Designing a minibinder for bacterial adenine phosphoribosyltransferase

A proline sits in a loop of our target, bacterial adenine phosphoribosyltransferase, with two phenylalanines close by. Together they offer a nonpolar surface to a 63-residue minibinder. Every structure and every shift in binding described here is computed, and none has been checked by experiment.

Here is the target: MTFTAQTLGVPTDSSSVVDAIRMVVKDFHDRGTNVVSGKGGKTFSFFPTSVTDNIPPLSPELADAICLLSRLHIAHADDATLGVGEEDRGAMITADILRQYRLPRTLARWTPSSAPGEVKVPLSNEYLAEGSTDLYLNGVRPTDRIILIDDLISTGGTLVSLIQAITTTGAEVLEIFTIGEKTENKGRDFIAQQTGLKVKTLLATDLHDDGRGVRSRVMHVNLGMLDEACFAQVSQHFPPGFCRVGSGAESHPGEHS

And here is the starting binder: MEDYEVLDTRKVTHSEMVDLFLEYPSNGKGYPLLLQLDPDGNYAIKFEKDGDDIYLHTGKKKD

Modelled complex:
Amino acid sequence: MTFTAQTLGVPTDSSSVVDAIRMVVKDFHDRGTNVVSGKGGKTFSFFPTSVTDNIPPLSPELADAICLLSRLHIAHADDATLGVGEEDRGAMITADILRQYRLPRTLARWTPSSAPGEVKVPLSNEYLAEGSTDLYLNGVRPTDRIILIDDLISTGGTLVSLIQAITTTGAEVLEIFTIGEKTENKGRDFIAQQTGLKVKTLLATDLHDDGRGVRSRVMHVNLGMLDEACFAQVSQHFPPGFCRVGSGAESHPGEHS
Amino acid sequence: MEDYEVLDTRKVTHSEMVDLFLEYPSNGKGYPLLLQLDPDGNYAIKFEKDGDDIYLHTGKKKD
Repeated sequence: MTFTAQTLGVPTDSSSVVDAIRMVVKDFHDRGTNVVSGKGGKTFSFFPTSVTDNIPPLSPELADAICLLSRLHIAHADDATLGVGEEDRGAMITADILRQYRLPRTLARWTPSSAPGEVKVPLSNEYLAEGSTDLYLNGVRPTDRIILIDDLISTGGTLVSLIQAITTTGAEVLEIFTIGEKTENKGRDFIAQQTGLKVKTLLATDLHDDGRGVRSRVMHVNLGMLDEACFAQVSQHFPPGFCRVGSGAESHPGEHS
Repeated sequence: MEDYEVLDTRKVTHSEMVDLFLEYPSNGKGYPLLLQLDPDGNYAIKFEKDGDDIYLHTGKKKD
């Protein structure tokens, strides 16, 4: 049974949700890691996927699956005026997610347009290739209410800088959705600490070494706003505890009283 | 696994669990999840979580 996307509401066809989950998990799980050189001779490791790096090229089916699953998490698109993503990993899938909501969309870019009103996003960054330190964002108005999309959150530094740059214009970030989260780097907590905003994620991942080298591992999938009955129907197709309610880390670390 | 005689039970890692559910199709009947090891569904596996441990039950379809 295929999913029928007759509305942009929360998906109701459990079979289509199950199939979409399997596709996205397959893309993120058990991927080899690459090491690249960054600024100042630092090295960074990451796992390329079709979603993040187009390795292999992003298929229409996987893009459709990601768009479907994003509807489990994105709640405020009707209140939004603008979608924002960032260059360059995952930019294509970010555009697909935003387009389905019929939002105008823009992208923080490595190359400045040098146009009036261009916003500089200063980065101290964790992922930059040597020789690049800033992103540049166009098209944000002080009255904008923004859905912010990213492919994979690691330390959260890039998103914090982007949120702060957006907020400085007067615009408001309504919602942050990422497809994946590298849980070992605690970027979700860092973003919440620095901005007060919660990140919604579909996948929780980490890196694992079982003797075949360091590889990615999908730890669980968050099913967001799926109602209890549909959650039960979907989750029974996966191992115990693999599907989670909510959008990740729903309980914050305890605040001291 | 009520329709299956359990032939083996062993502990598996989380990654092994994910690898298996990506490799083998489900029987399509929902909870509890059964993964079919052969096209005719004569052999199946089921996962059981006990705390942090994950157990894999392998079964053969009853006559």

That proline is P239, and its neighbours are F238 and F242. The binder's first helix lies across them, reaching a target helix at R22, V25 and K26 and a target strand from R217 to M219. We compare each mutant with the reference, the best design so far, beginning with this one.

Our first mutant combines F21->D, L33->N and F47->V. All three original residues touch the target's P239, and F21 also meets its R22, V25, F238 and F242. The predicted effect is strongly negative. No reliable bound structure emerges, plausibly because smaller or polar side chains cover this greasy patch poorly.

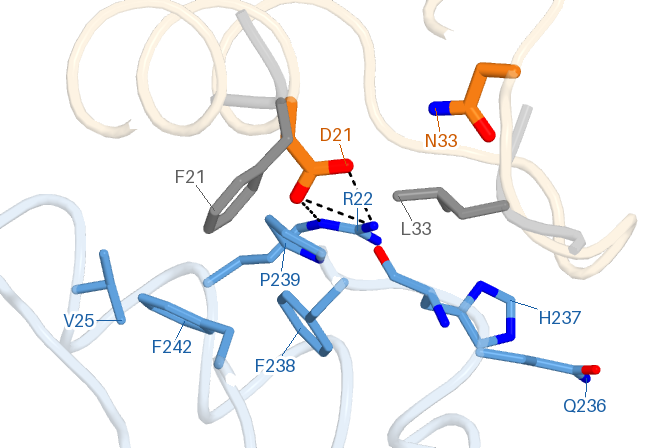
F21->D and L33->N near target F238, P239 and F242, with old side chains gray, new ones orange and target residues blue. Here and below, any dashes link polar atoms that lie close in one sampled model; only those that persist from model to model count as bonds in the text.

Next come H14->P and Y31->W. H14 rests against the target's R217, M219 and F242 and hydrogen-bonds to its V218 backbone, while Y31 grazes its Q236. The pair is predicted to be harmful. The binder's placement becomes uncertain. Proline cannot supply histidine's hydrogen bond, though the tryptophan may share the blame.

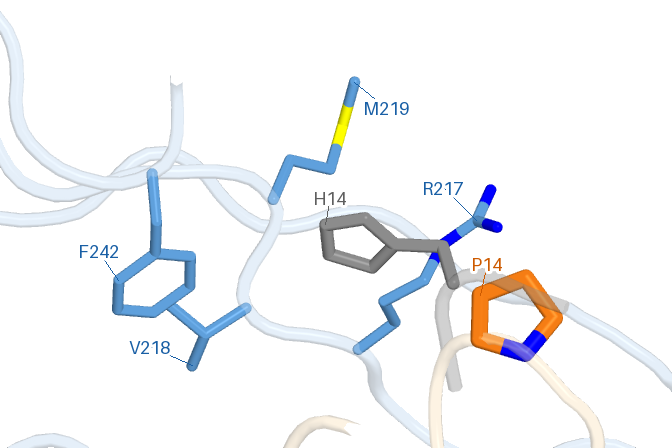
H14->P beside target R217, V218, M219 and F242.

Now take L22->Y, L33->M and F47->L. L22 lies against the target's V25 and K26, and the other two against its P239 loop. This mutant is predicted to be highly deleterious. It has no convincing docked arrangement despite staying largely hydrophobic, which suggests that shape matters too.

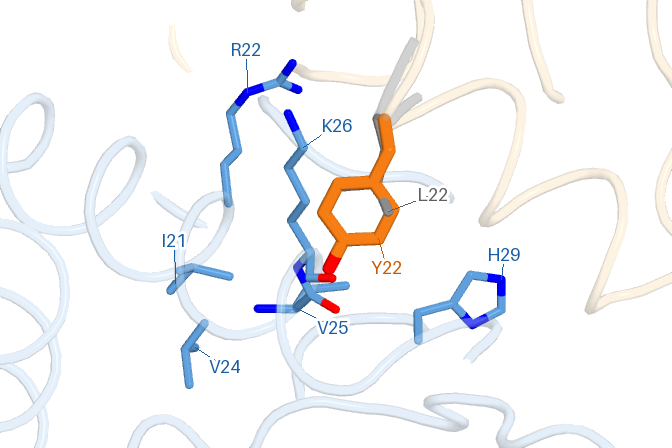
L22->Y, overlaid on the earlier pose, near target V25 and K26.

H14->G, V18->N and P32->Q replace the histidine on the target strand, a valine against the target's H29 and a proline brushing its Q236. The predicted effect is negative and large. No trustworthy complex results, perhaps because glycine removes the histidine's contacts and, like asparagine, supports a helix poorly.

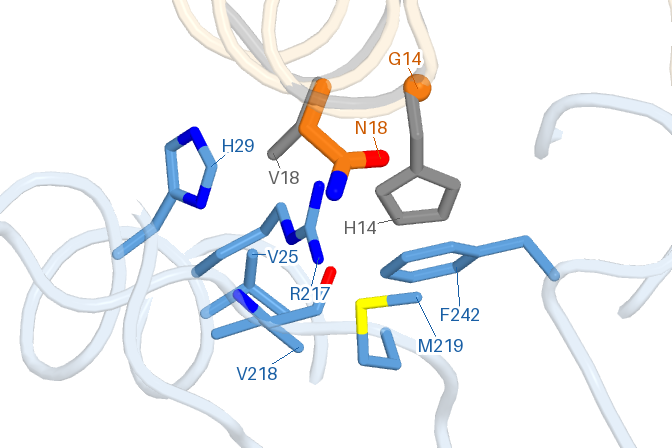
V18->N and H14->G, overlaid on the earlier pose, near target H29, R217 and M219.

With F21->M and N42->R, we change the ring over the nonpolar patch and a loop residue away from the interface. The predicted effect is positive, and this becomes the reference. M21 keeps the target's F238, P239 and F242 and the backbone hydrogen bond to its R22, but leaves its V25. R42 makes no lasting contact. Flexible methionine may fit the patch better, although neither change is tested alone.

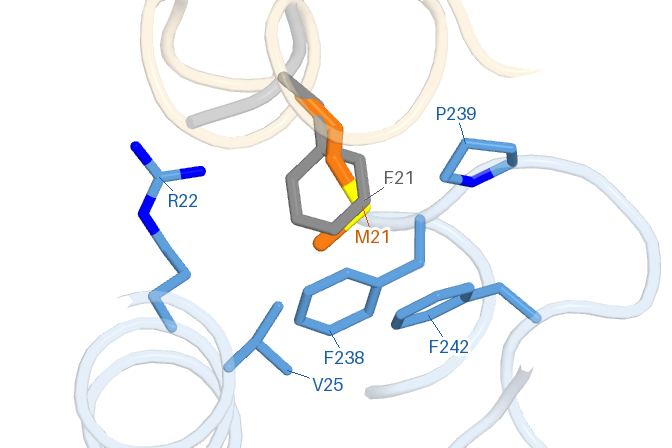
F21->M among target R22, V25, F238, P239 and F242.

L35->P, Q36->D and A44->Y all alter residues without a stable hold on the target. They are predicted to be helpful, and we carry them forward. The new residues also stay off the target, but the binder's Y31 gains a hydrogen bond to the backbone of target H237. The benefit may be indirect, through the shape of the binder's loop.

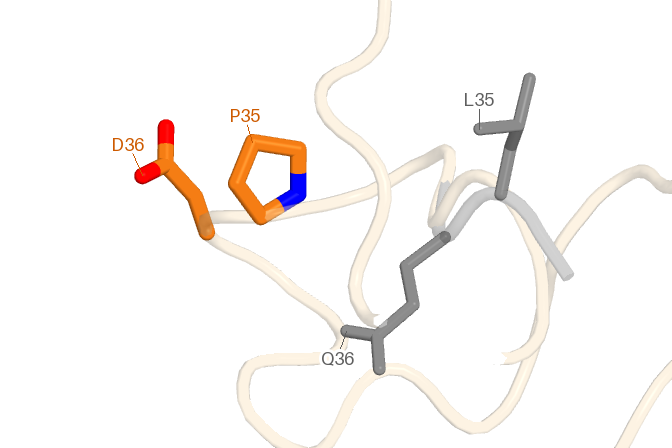
L35->P and Q36->D, with the old binder overlaid on the new pose.

Consider P25->V and Y31->H. P25 leans on the target's R22, and Y31 makes the bond we just met. The changes are predicted to be very harmful. The binder finds no dependable position, possibly because its loop loses proline's stiffness, tyrosine's reach, or both.

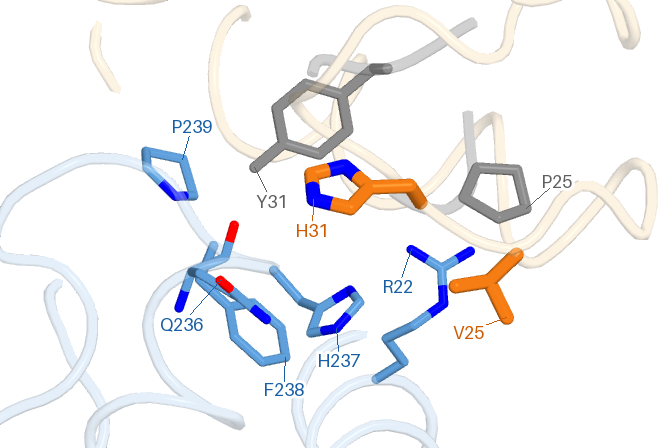
Y31->H and P25->V, overlaid on the earlier pose, near target R22 and H237.

Another mutant carries S15->Q, G28->Y, Y31->I and K49->Y. S15 hydrogen-bonds to the target's H29 and H208, Y31 to its H237 and K49 to its P240, while G28 skims its Q236 and H237. Here the predicted effect is sharply negative. With no credible complex to inspect, we can only suspect lost hydrogen bonds or crowding in the loop.

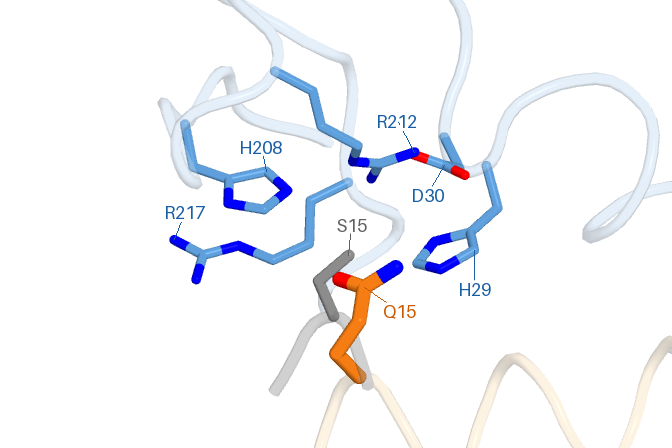
S15->Q near target H29, H208 and R217.

We turn to V12->I, Y24->K, N27->D and P32->F. In the reference, Y24 brushes the target's R22 and N27 its H237, while V12 and P32 make no consistent contact. The set is predicted to be beneficial and becomes the reference. F32 now lies against the target's H237 and F238, and the binder's G30 forms a backbone-to-backbone hydrogen bond with target Q236. The binder's S15, Y31 and K49 lose their bonds to target H29, H237 and P240, respectively. The new aromatic packing may outweigh those losses, but its share is not isolated.

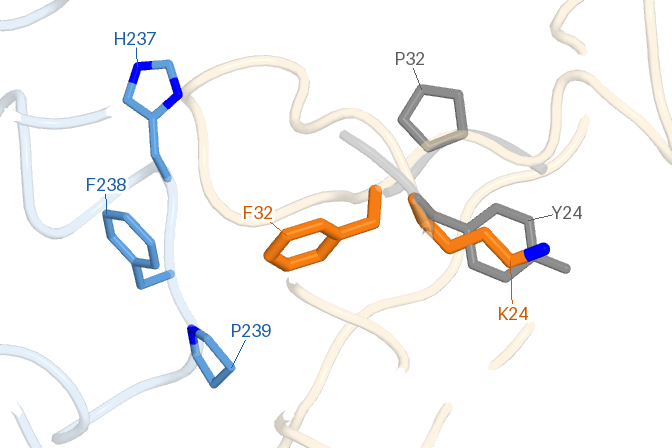
P32->F and Y24->K with target H237, F238 and P239, the old binder overlaid on the new pose.

What about M17->G and K49->Q? M17 sits on the target's P239, and K49 just reaches its P240. This pair is predicted to be severely deleterious. G17 hardly reaches P239, although Q49 and the binder's F47 settle against P240, and its M21 against target V25. Those gains probably cannot repay the lost methionine packing and a less stable helix.

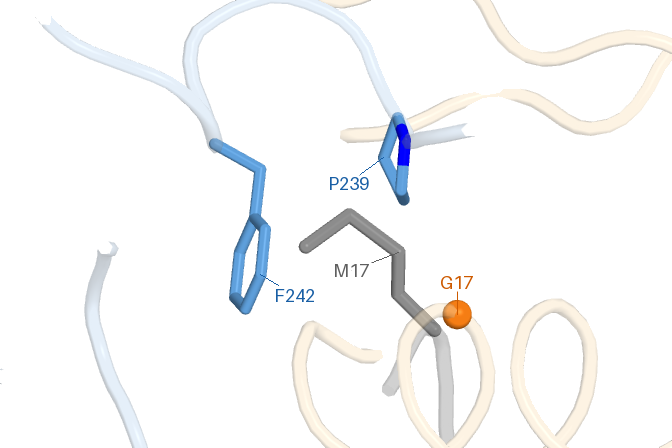
M17->G beside target P239 and F242.

Then we have D19->S, F32->Y, P39->D and Y44->A. D19 hydrogen-bonds to the target's H29 near its like-charged D30, F32 covers its H237 and F238, and the others lie off the interface. The predicted effect is negative. S19 keeps the bond and the binder's helix adds contacts, but Y32 trades packing for hydrogen bonds to the H237 and F238 backbone. That trade may be costly, as may undoing the tyrosine at 44.

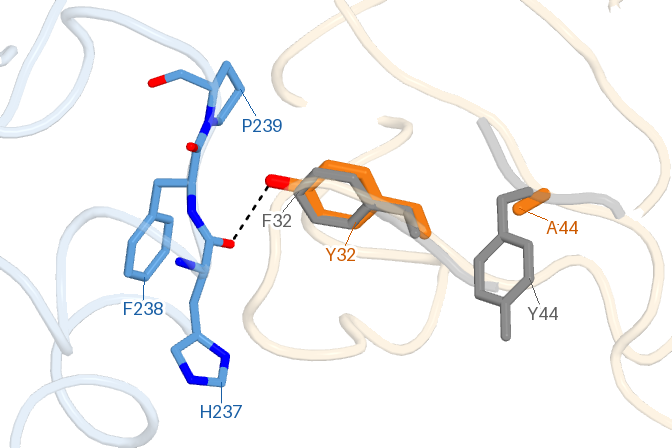
F32->Y and Y44->A with target H237, F238 and P239.

L37->E and P39->D put acids at loop positions with no regular target partner. They are predicted to be neutral, so the reference stays. Neither acid engages the target, which probably explains the indifference.

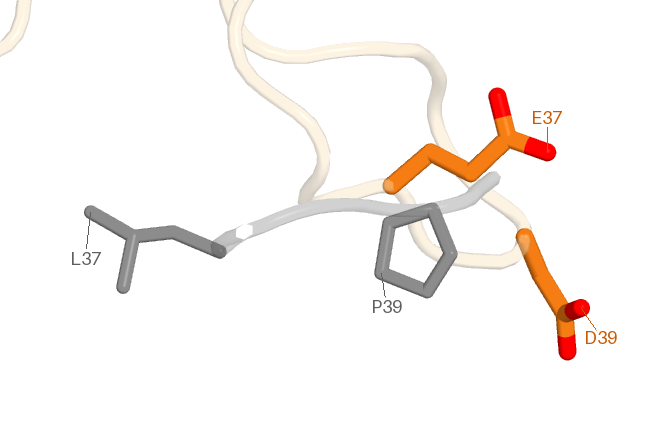
L37->E and P39->D, with the old binder overlaid on the new pose.

In S15->Y, V18->Y, D19->L and F47->W, the first three positions gather around the target's H29, and F47 meets its P239. The combination is predicted to be strongly harmful. No binding mode stands out, and the likely trouble is too much bulk, along with the loss of D19's hydrogen bond.

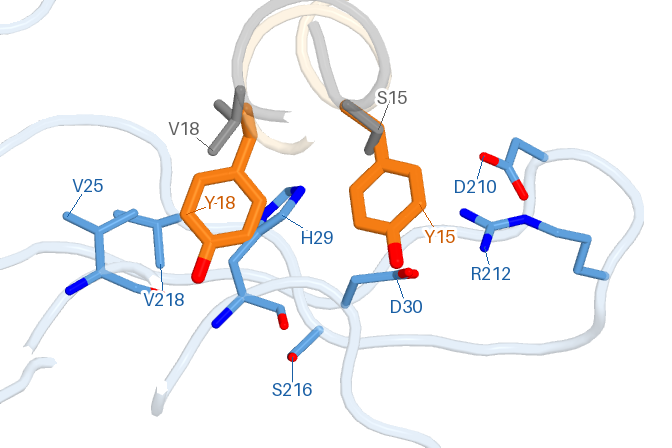
V18->Y and S15->Y, overlaid on the earlier pose, near target V25, H29 and D30.

Now try D19->G, L22->D, K24->R and F32->L. D19 bonds to the target's H29, L22 covers its R22, V25 and K26, K24 grazes its R22, and F32 meets its H237 and F238. A large negative effect is predicted. The binder cannot be placed with any assurance. Aspartate may suit the target's V25 poorly despite the basic residues nearby, and losing the bond at 19 or the ring at 32 could add to the cost.

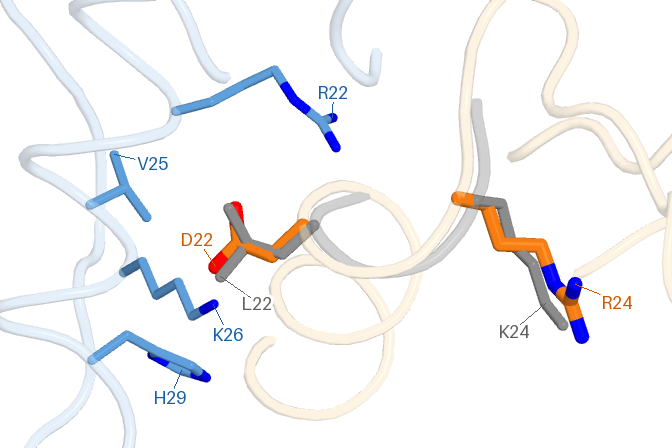
L22->D and K24->R, overlaid on the earlier pose, near target R22, V25 and K26.

Among K24->Y, P39->D and H57->L, only the lysine touches the target, lightly, at R22. These are predicted to be harmless but bring no gain, and we leave them behind. Y24 touches just as lightly. The binder's S15 and K49 regain hydrogen bonds to target H29 and P240, apparently to little effect.

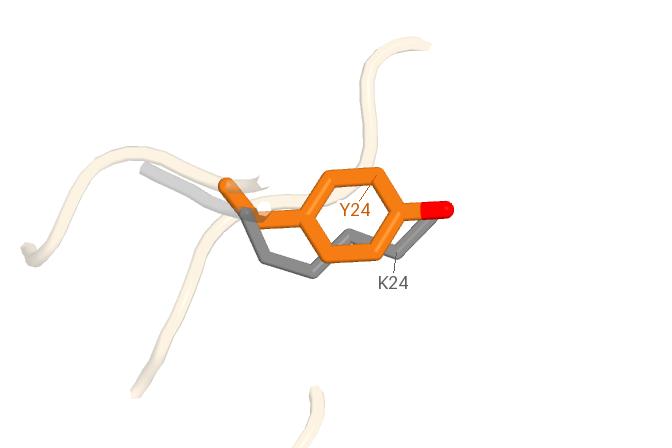
K24->Y, with no target residue close enough to draw.

A related mutant pairs K24->Y and P39->D with G41->S, at another loop position off the interface. The predicted effect is negligible, and the reference holds. Y24 still only brushes the target's R22, and D39 and S41 find no partner, so these positions seem tolerant.

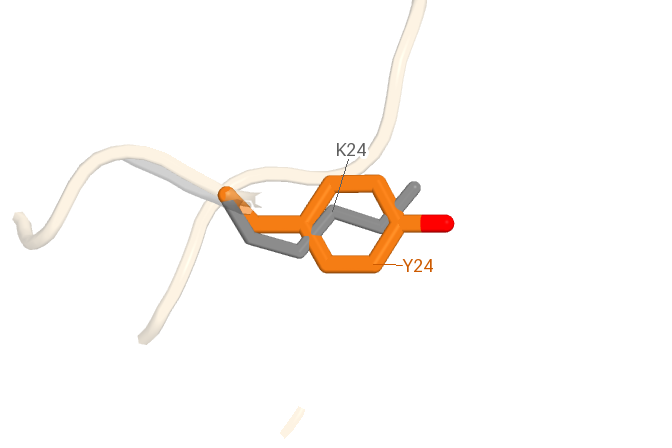
K24->Y in this mutant, shown without target residues.

P39->D and H57->L also appear by themselves, replacing residues with no persistent target contact. They are predicted to be neutral and are not kept. Both remain off the interface. The binder's K49 gains a hydrogen bond to the target's P240 backbone while its H14 loses one to the target's M219 backbone, perhaps an even exchange.

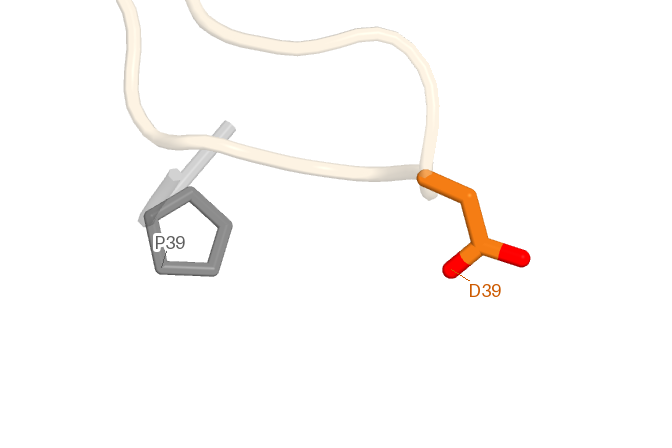
P39->D, with the old binder overlaid on the new pose.

The best design overall therefore carries V12->I, F21->M, Y24->K, N27->D, P32->F, L35->P, Q36->D, N42->R and A44->Y. It is predicted to be far better than the start, with a confidently modelled interface.

Its sequence is: MEDYEVLDTRKITHSEMVDLMLEKPSDGKGYFLLPDLDPDGRYYIKFEKDGDDIYLHTGKKKD

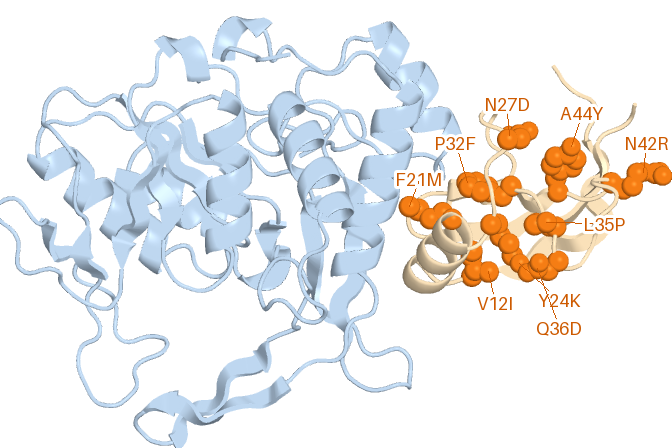
The whole final complex, target pale blue and binder pale orange, with side chains that differ from the start as orange spheres.

So what does this target want? The predictions favor nonpolar cover for its loop around P239, supplied by binder methionines at 17 and 21 and phenylalanines at 32 and 47. They favor histidine at 14 against the target strand, leucine at 22 against the target helix, and, beside its H29, a compact hydrophobic residue at 18 and a small hydrogen-bonding one at 19. The binder's S26 and G30 add hydrogen bonds to the target's H237 and Q236.

Because the changes come in groups, the warnings are inferences too. The predictions argue against glycine or proline on the helix's binding face, acids at 21 and 22, bulky rings around the target's H29, and possibly a hydroxyl on the ring at 32.